# Reading a nanobody interface, mutation by mutation

The target is a DUF3783 domain-containing protein from Pyrococcus.

Target sequence: MRILAIGFSDSEVEKLRELVGDVVCIPEYCKDLVVEEIIQRDSLEGRCDWHFQRFIIIHGASSEEIKKIIKTVKTAFNNVIFAVTTPISLTWRLEELLNELIREHQYFMAMKSFKLG

Starting nanobody, numbered sequentially along the chain: QVQLVESGGGLVQAGGSLRLSCGASGTLLIIDVMGWYRQASGKQRELVASISLDGTTDYADSVKGRFTISRDNAKNTVYLQMNSLKPEDTAVYYCKADLLGYDPDPDYWGQGTQVTVSS

Predicted complex (target, then binder):
């Protein structure tokens, strides 16, 4: 299991680690890398506060772990986009993935008021 | 964007079987609960079966033992195996997906697929 963080300051990453365990802070130079390459790296150096939007990307977690991570992170942080990796998203460049996550999030929030309950 | 694509409906004789599928293709978002609801003509929409991300299932009493819900989390696809079909199972079957990680958590519905069970 890998938990990737983008949009968090150093102190916020320390808080994340207290809450959910090992969190990988994704530095800006990774934005042009393929997601699978990022996940396979043993360590990354740099800060992850280069994006104004907060992201938590979860790789290789059970359904129980995913729900616990989301619930726990939401106790401390607002405005977080959560995602899990898929066989398809693993082949994307990170920046492409982040942009699409924002688009899906915005589109769905704009449309939810018109759906039948 | 989330699009629920339903398939597998149709006309079948009583005692027969159908398998419904519903895929949430193209989404990068986390879907917690997926399920099937049905609405017969002149009746309210009712839960048929649901399955959560952790595999917990729920079934309407009228379908227990005959219907089985399953899920492929990697494909965000839910399946409903419908066996021993009865005329009273005739309805439009709707797929529903509840997203996770929002405040509040939203849901999304498919367009529906007709299941008709003839005697």
């Amino acid at each position: 299991m890998r938990i990737l963080a983008i949009g968090f300051s150093d102190s916020e990453v320390e808080k994340l680690r207290e809450l959910v365990g090992d969190v990988v802070c994704i530095p800006e130079y990774c934005k042009d890398l393929v997601v699978e390459e990022i996940i396979q790296r043993d360590s990354l150096e740099g800060r992850c506060d280069w994006h104004f939007q907060r992201f938590i990307i979860i790789h290789g977690a059970s359904s129980e772990e995913i729900k616990k991570i989301i619930k726990t992170v939401k106790t401390a942080f607002n405005n977080v986009i959560f995602a899990v990796t898929t066989p398809i998203s693993l082949t994307w460049r990170l920046e492409e993935l982040l942009n699409e996550l924002i688009r899906e999030h915005q589109y769905f929030m704009a449309m939810k008021s018109f759906k039948l309950g | 964007q989330v699009q629920l694509v339903e398939s597998g409906g149709g006309l079948v004789q009583a005692g027969g079987s159908l398998r419904l599928s519903c895929g949430a293709s193209g989404t990068l978002l986390i879907i917690d609960v997926m399920g099937w609801y049905r609405q017969a003509s002149g009746k309210q929409r009712e839960l048929v079966a649901s399955i959560s991300l952790d595999g917990t299932t729920d079934y309407a009493d009228s379908v227990k033992g005959r219907f089985t819900i399953s899920r492929d989390n990697a494909k965000n696809t839910v399946y409903l195996q419908m066996n021993s079909l009865k005329p009273e199972d005739t309805a439009v079957y709707y797929c529903k997906a509840d997203l996770l990680g929002y405040d509040p958590d939203p849901d999304y519905w498919g367009q529906g697929t007709q299941v008709t069970v003839s005697s």

Every structure here, and every rise, fall or lack of change in binding, is computed rather than measured.

## 1. L53W + P106N

The binder's L53, in CDR2, rests against target S63 and hydrogen-bonds to it through its backbone. Binder P106, in CDR3, lies against target F108. Computed binding goes down sharply, and the mutant cannot be placed reliably on the target. Either the bulky tryptophan or the loss of the rigid proline could be responsible. The starting design remains the running best.

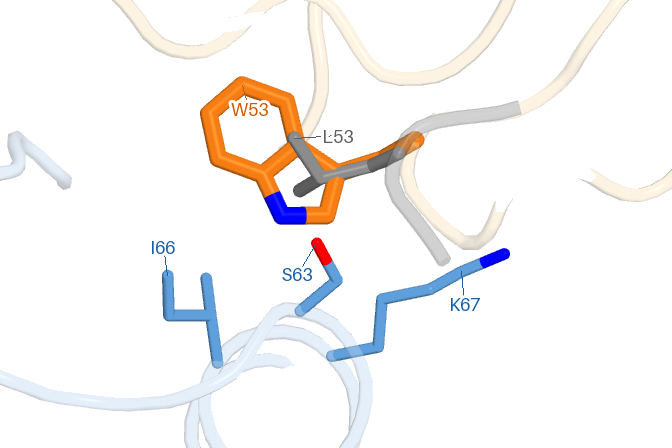
L53W near target S63, I66 and K67, with the old side chain gray, the new one orange and target residues blue. Throughout, dashed lines are the polar contacts of just the one model drawn; the discussion ignores those that don't recur across predictions.

## 2. L53Y

Tyrosine alone replaces the binder leucine beside target S63. Predicted binding is essentially unchanged, and the mutation is not kept. The ring touches target S63 and I66, but the backbone hydrogen bond to S63 disappears, as does one from binder Y102 to target K74. An aromatic ring evidently fits here, with gains and losses perhaps cancelling.

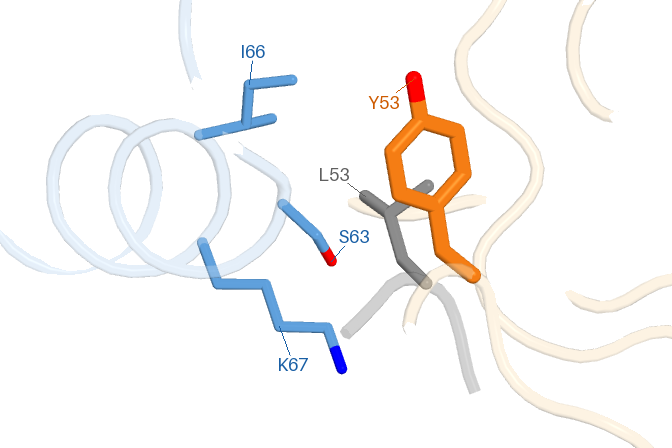
L53Y with target S63, I66 and K67.

## 3. D107M

Binder D107, in CDR3, only grazes target F108 and K115. The modelled interaction stays about as strong, so aspartate is retained. Methionine settles against target F108 and K112, while the bond from binder Y102 to target K74 is again lost. Extra nonpolar contact here seems to bring no net benefit.

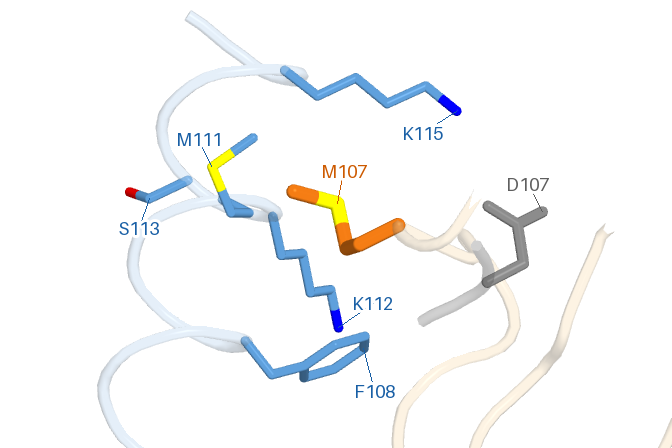
D107M among target F108, M111, K112 and K115.

## 4. T27D

In CDR1, binder T27 hydrogen-bonds to target E104. Predicted binding is improved, and this mutant becomes the running best.

D27 now touches target I88, and the backbones of binder L28 and L29 let go of target E104. In CDR3, Y102 gains contact with target F108, D103 hydrogen-bonds to the backbone of target N79, and D105 forms a salt bridge with target K74. The gain may come from this wider resettling more than from the aspartate's own contact.

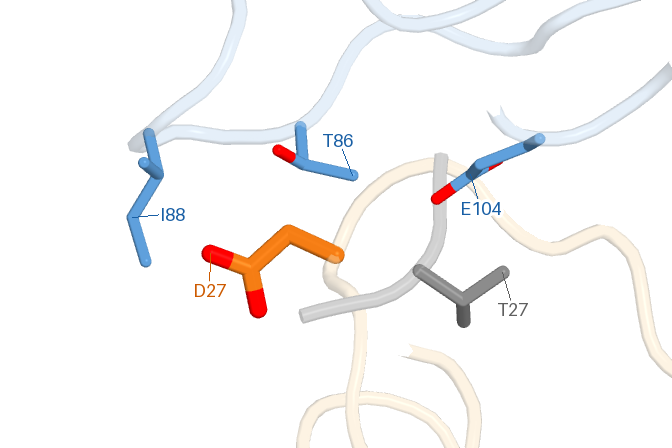
T27D beside target T86, I88 and E104.

## 5. D103F + D105N

Both binder aspartates make polar contacts, D103 with the backbone of target N79 and D105 with target K74. The mutant is expected to be a much weaker binder, has no dependable modelled position, and is dropped. Phenylalanine cannot supply a side-chain hydrogen bond and asparagine cannot form a salt bridge, but their effects cannot be separated here.

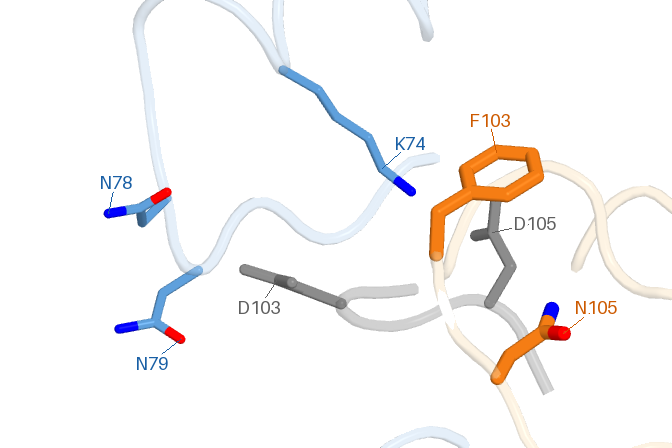
D103F + D105N, laid onto the earlier design's pose, near target K74, N78 and N79.

## 6. L53F + D103R

This mutant replaces the binder leucine next to target S63 and the aspartate bonded to target N79. Computed binding goes down steeply, with no convincing arrangement of the complex, and neither mutation is kept. Since tyrosine was tolerated at 53, suspicion falls on placing a positive charge near target K74, though neither change is tested alone.

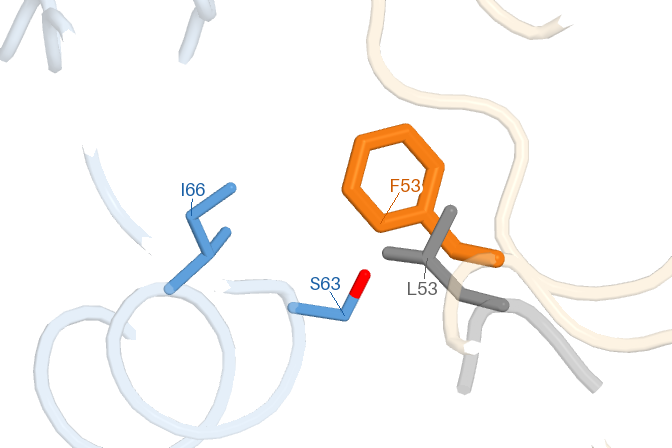
L53F beside target S63 and I66.

## 7. Y102F + D105E

Binder Y102 lies against target H105 and F108, and its backbone hydrogen-bonds to target K74. Binder D105 pairs with the same lysine. The modelled interaction gets weaker, and the running best stands.

F102 keeps the ring contacts and adds target M109, but lacks the backbone bond. E105 finds no lasting partner. Glutamate preserves the charge, yet its extra length may put that charge in the wrong place.

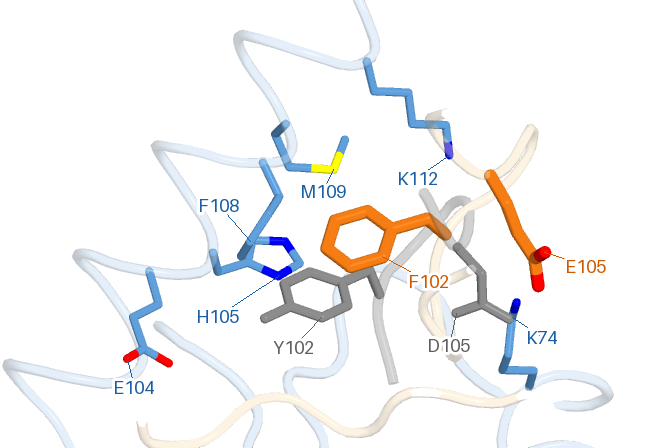
Y102F + D105E with target K74, H105, F108 and M109.

## 8. L99F

Binder L99, in CDR3, sits against target F108. The mutant is far inferior by the score and is discarded. Its placement is too uncertain to read contacts from, but a plausible inference is that a rigid ring crowds a space that suits leucine.

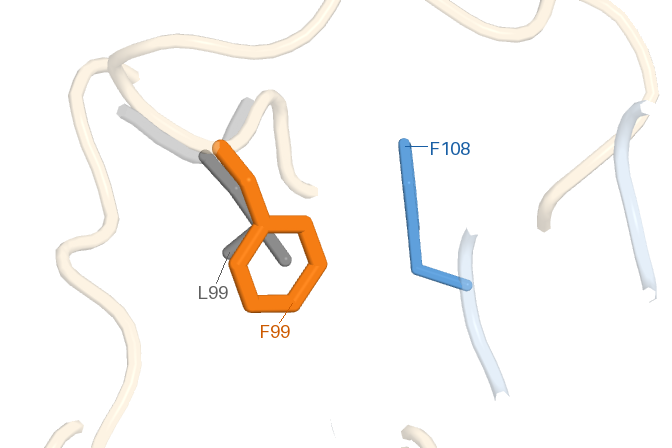
L99F next to target F108.

## 9. Y102F

Here the only change is removal of the hydroxyl from binder Y102, which touches target H105 and F108 and bonds to K74 through its backbone. Computed binding goes up, giving a new running best.

F102 retains all these contacts, and the backbone of binder G101 gains a hydrogen bond to target H105. The ring appears to do the work without needing a polar tip. The comparison also points to D105E as the liability in mutant 7.

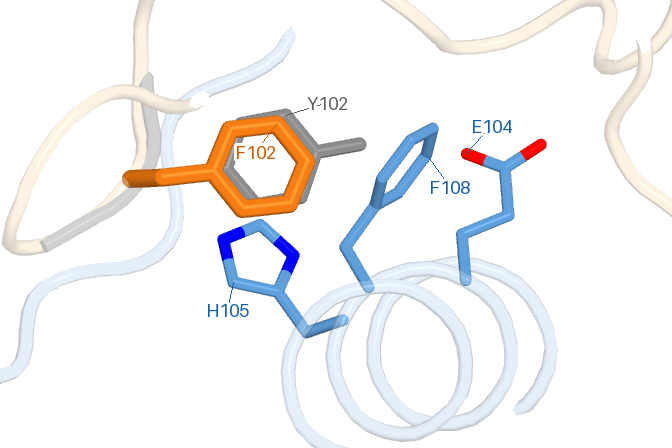
Y102F against target E104, H105 and F108.

## 10. L28D + G101Y

Binder L28, in CDR1, leans on target L97, E100, L101 and E104, along a helix. Binder G101, in CDR3, makes backbone hydrogen bonds to target F82 and H105. Predicted binding is greatly reduced, no trustworthy complex emerges, and both mutations are set aside. Tyrosine may not fit where glycine comes so close to the target, but the new charge at 28 could also contribute.

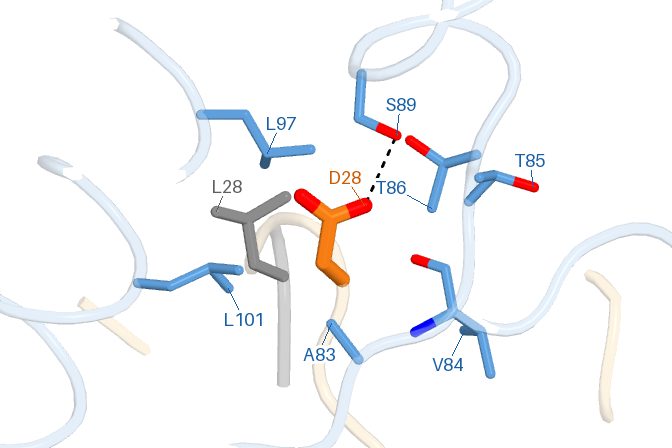
L28D near target V84, T86, S89, L97 and L101.

## 11. P106R

The binder proline touching target F108 becomes a long, positively charged arginine. The modelled interaction gets much weaker, with no settled binding position, so proline stays. Its compact ring probably both fits against target F108 and restrains the shape of CDR3.

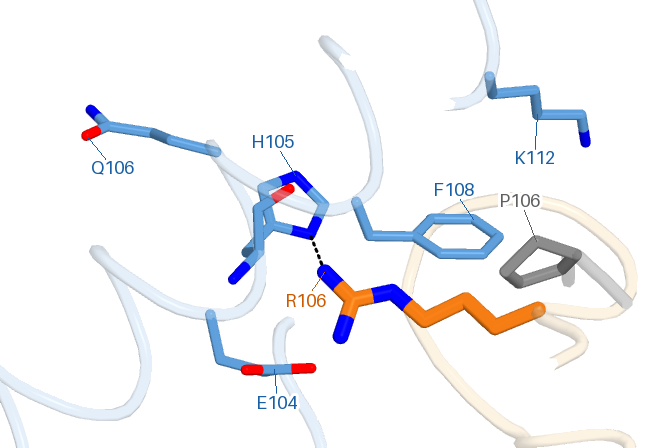
P106R near target H105, F108 and K112.

## 12. I30V

Binder I30, in CDR1, covers the target strand at F82, A83 and V84. Valine is just one carbon smaller. Computed binding goes down by a large margin, and isoleucine is retained.

V30 touches target I70 and A83 but loses F82 and V84. Binder G101 and D103 also lose their hydrogen bonds to the target. The full isoleucine side chain likely fills this hydrophobic site and helps seat the neighbouring loop.

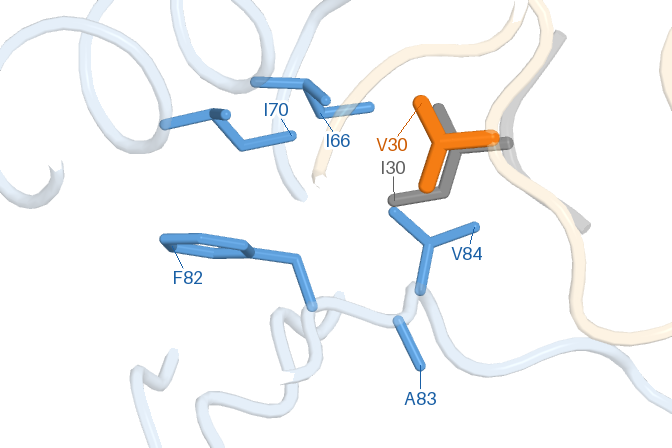
I30V among target I66, I70, F82, A83 and V84.

## 13. P106W

Tryptophan replaces the binder proline that meets target F108. The mutant is expected to be a far weaker binder and is not carried forward.

W106 reaches target F108, M111 and K112, but binder G101 loses its backbone bonds and framework residue V2 leaves target Y107. As with arginine, a larger side chain apparently cannot replace the shape that proline provides.

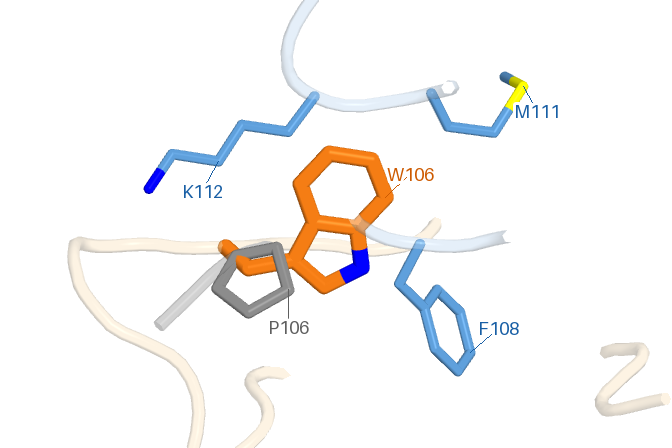
P106W against target F108, M111 and K112.

## 14. D27T + L53I

Binder D27, now only skimming target T86 and E104, reverts to threonine. Binder L53, which touches and backbone-bonds to target S63, becomes isoleucine. The mutant is superior by the score, and both mutations enter the running best.

I53 keeps the contact without the bond, and T27 brushes target E104. The backbones of binder L28 and L29 regain their bonds to E104, while binder G101 and D103 lose bonds to target F82, H105 and N79. Neither mutation can take sole credit, but aspartate at 27 is evidently dispensable in this setting.

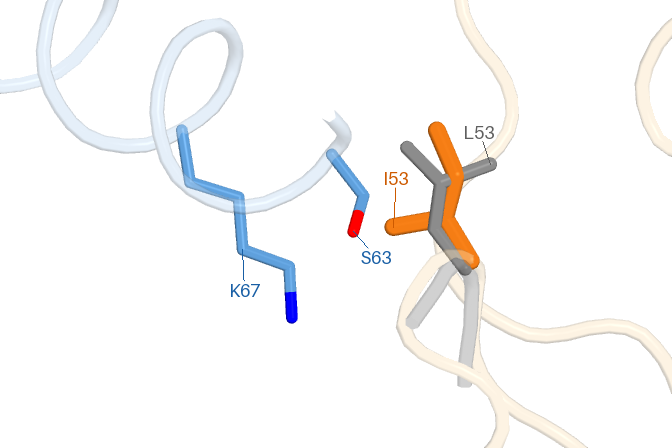
L53I beside target S63 and K67.

## 15. L28D

Binder L28 now touches target W92, L97, E100, L101 and E104, with a backbone bond to E104. Predicted binding is about the same, so leucine stays.

D28 takes a different set of partners, pairing backbone to backbone with target V84 and hydrogen-bonding to target T86 and S89. These bonds may just offset the lost hydrophobic contact and the cost of sheltering a charge. This tolerance makes G101Y the likelier problem in mutant 10, although the background differs.

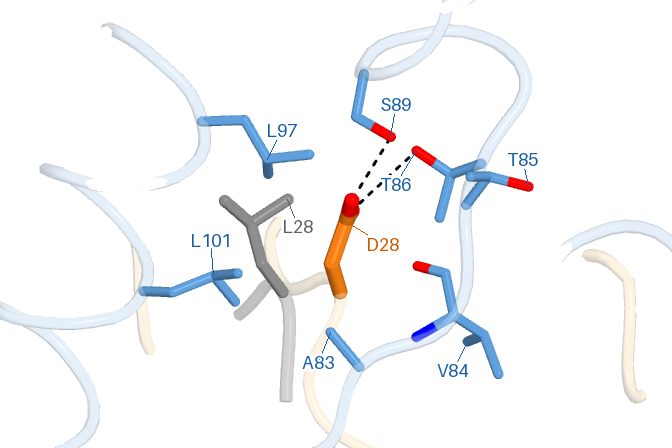
L28D with target V84, T86, S89 and L97.

## 16. F102Q

Binder F102 lies against target H105, F108 and M109, with its backbone bonded to target K74. The modelled interaction gets weaker, and phenylalanine is kept. Glutamine preserves the backbone bond and hydrogen-bonds to target H105, but gives up the ring's packing. This patch seems to value an aromatic surface above an added polar bond.

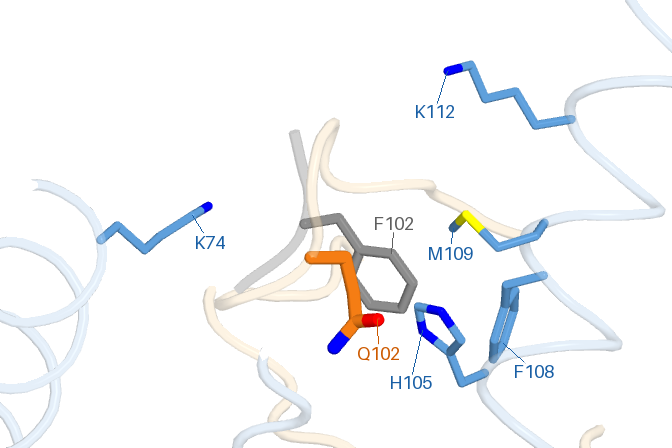
F102Q with target K74, H105, F108 and M109.

## 17. Y108I

The binder's Y108, in CDR3, contacts the target's F108 and M111. Predicted binding is sharply reduced, and the running best is unchanged. Isoleucine still touches target F108 but misses M111, and binder P106 loses target K112. A regained salt bridge between binder D105 and target K74 does not compensate. The broad tyrosine ring may be needed to cover this helix and support CDR3.

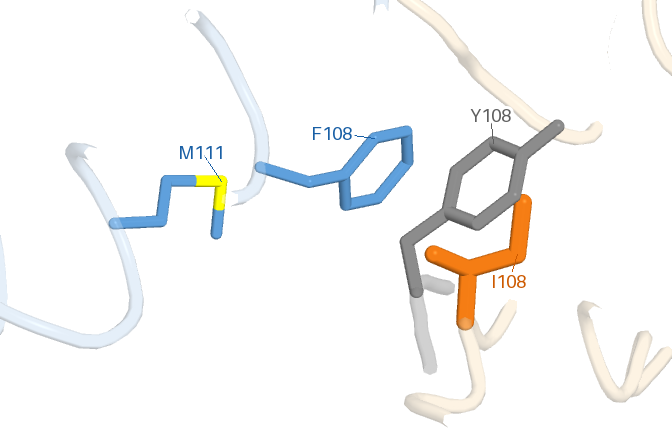
Y108I beside target F108 and M111.

## 18. L28S

A small, neutral serine replaces binder L28, which rests against target W92, L97, E100, L101 and E104. Computed binding goes up, and the mutation is kept.

S28 pairs with the backbone of target V84, and its hydroxyl bonds to that backbone and to target S89. Binder Q1 gains backbone bonds to target E100 and E104, and binder I30 reaches target I70. Aspartate produced a similar rearrangement, so serine's advantage may be that it makes such bonds without carrying a charge.

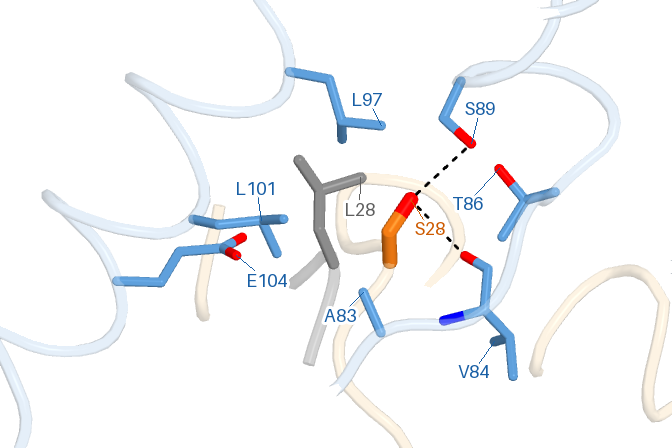
L28S with target A83, V84, T86 and S89.

## What this target wants

The best design is mutant 18, which differs from the start by L28S + L53I + Y102F. It is expected to be a much stronger binder, and its interface is modelled with confidence.

Final sequence: QVQLVESGGGLVQAGGSLRLSCGASGTSLIIDVMGWYRQASGKQRELVASISIDGTTDYADSVKGRFTISRDNAKNTVYLQMNSLKPEDTAVYYCKADLLGFDPDPDYWGQGTQVTVSS

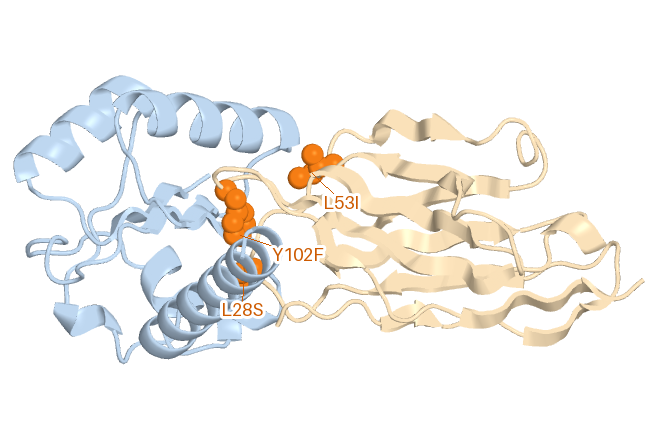
The final complex, with the target pale blue, the binder pale orange and side chains that differ from the start as orange spheres.

In CDR1, the predictions favor a small, neutral hydrogen-bonding residue at binder position 28, facing target V84 and S89. They favor isoleucine at 30 to fill the hydrophobic site formed by target I66, I70 and the F82–V84 strand.

In CDR3, they favor nonpolar shapes fitted around target F108: leucine at 99, phenylalanine at 102, proline at 106 and tyrosine at 108. Binder positions 53 and 107 appear more forgiving.

Acidic binder residues complement the target's lysines in the final model, with D32 and D54 meeting K67 and D103 meeting K74. That support is less direct, since D32 and D54 are never mutated and D103 changes only alongside other residues.

The predictions disfavor shrinking binder I30, enlarging L99, replacing P106, removing the ring at 102 or 108, and lengthening D105. Replacing G101 also looks risky. Added contacts alone do not ensure a predicted gain, because a mutation can cost more elsewhere in the interface than it earns at its own position.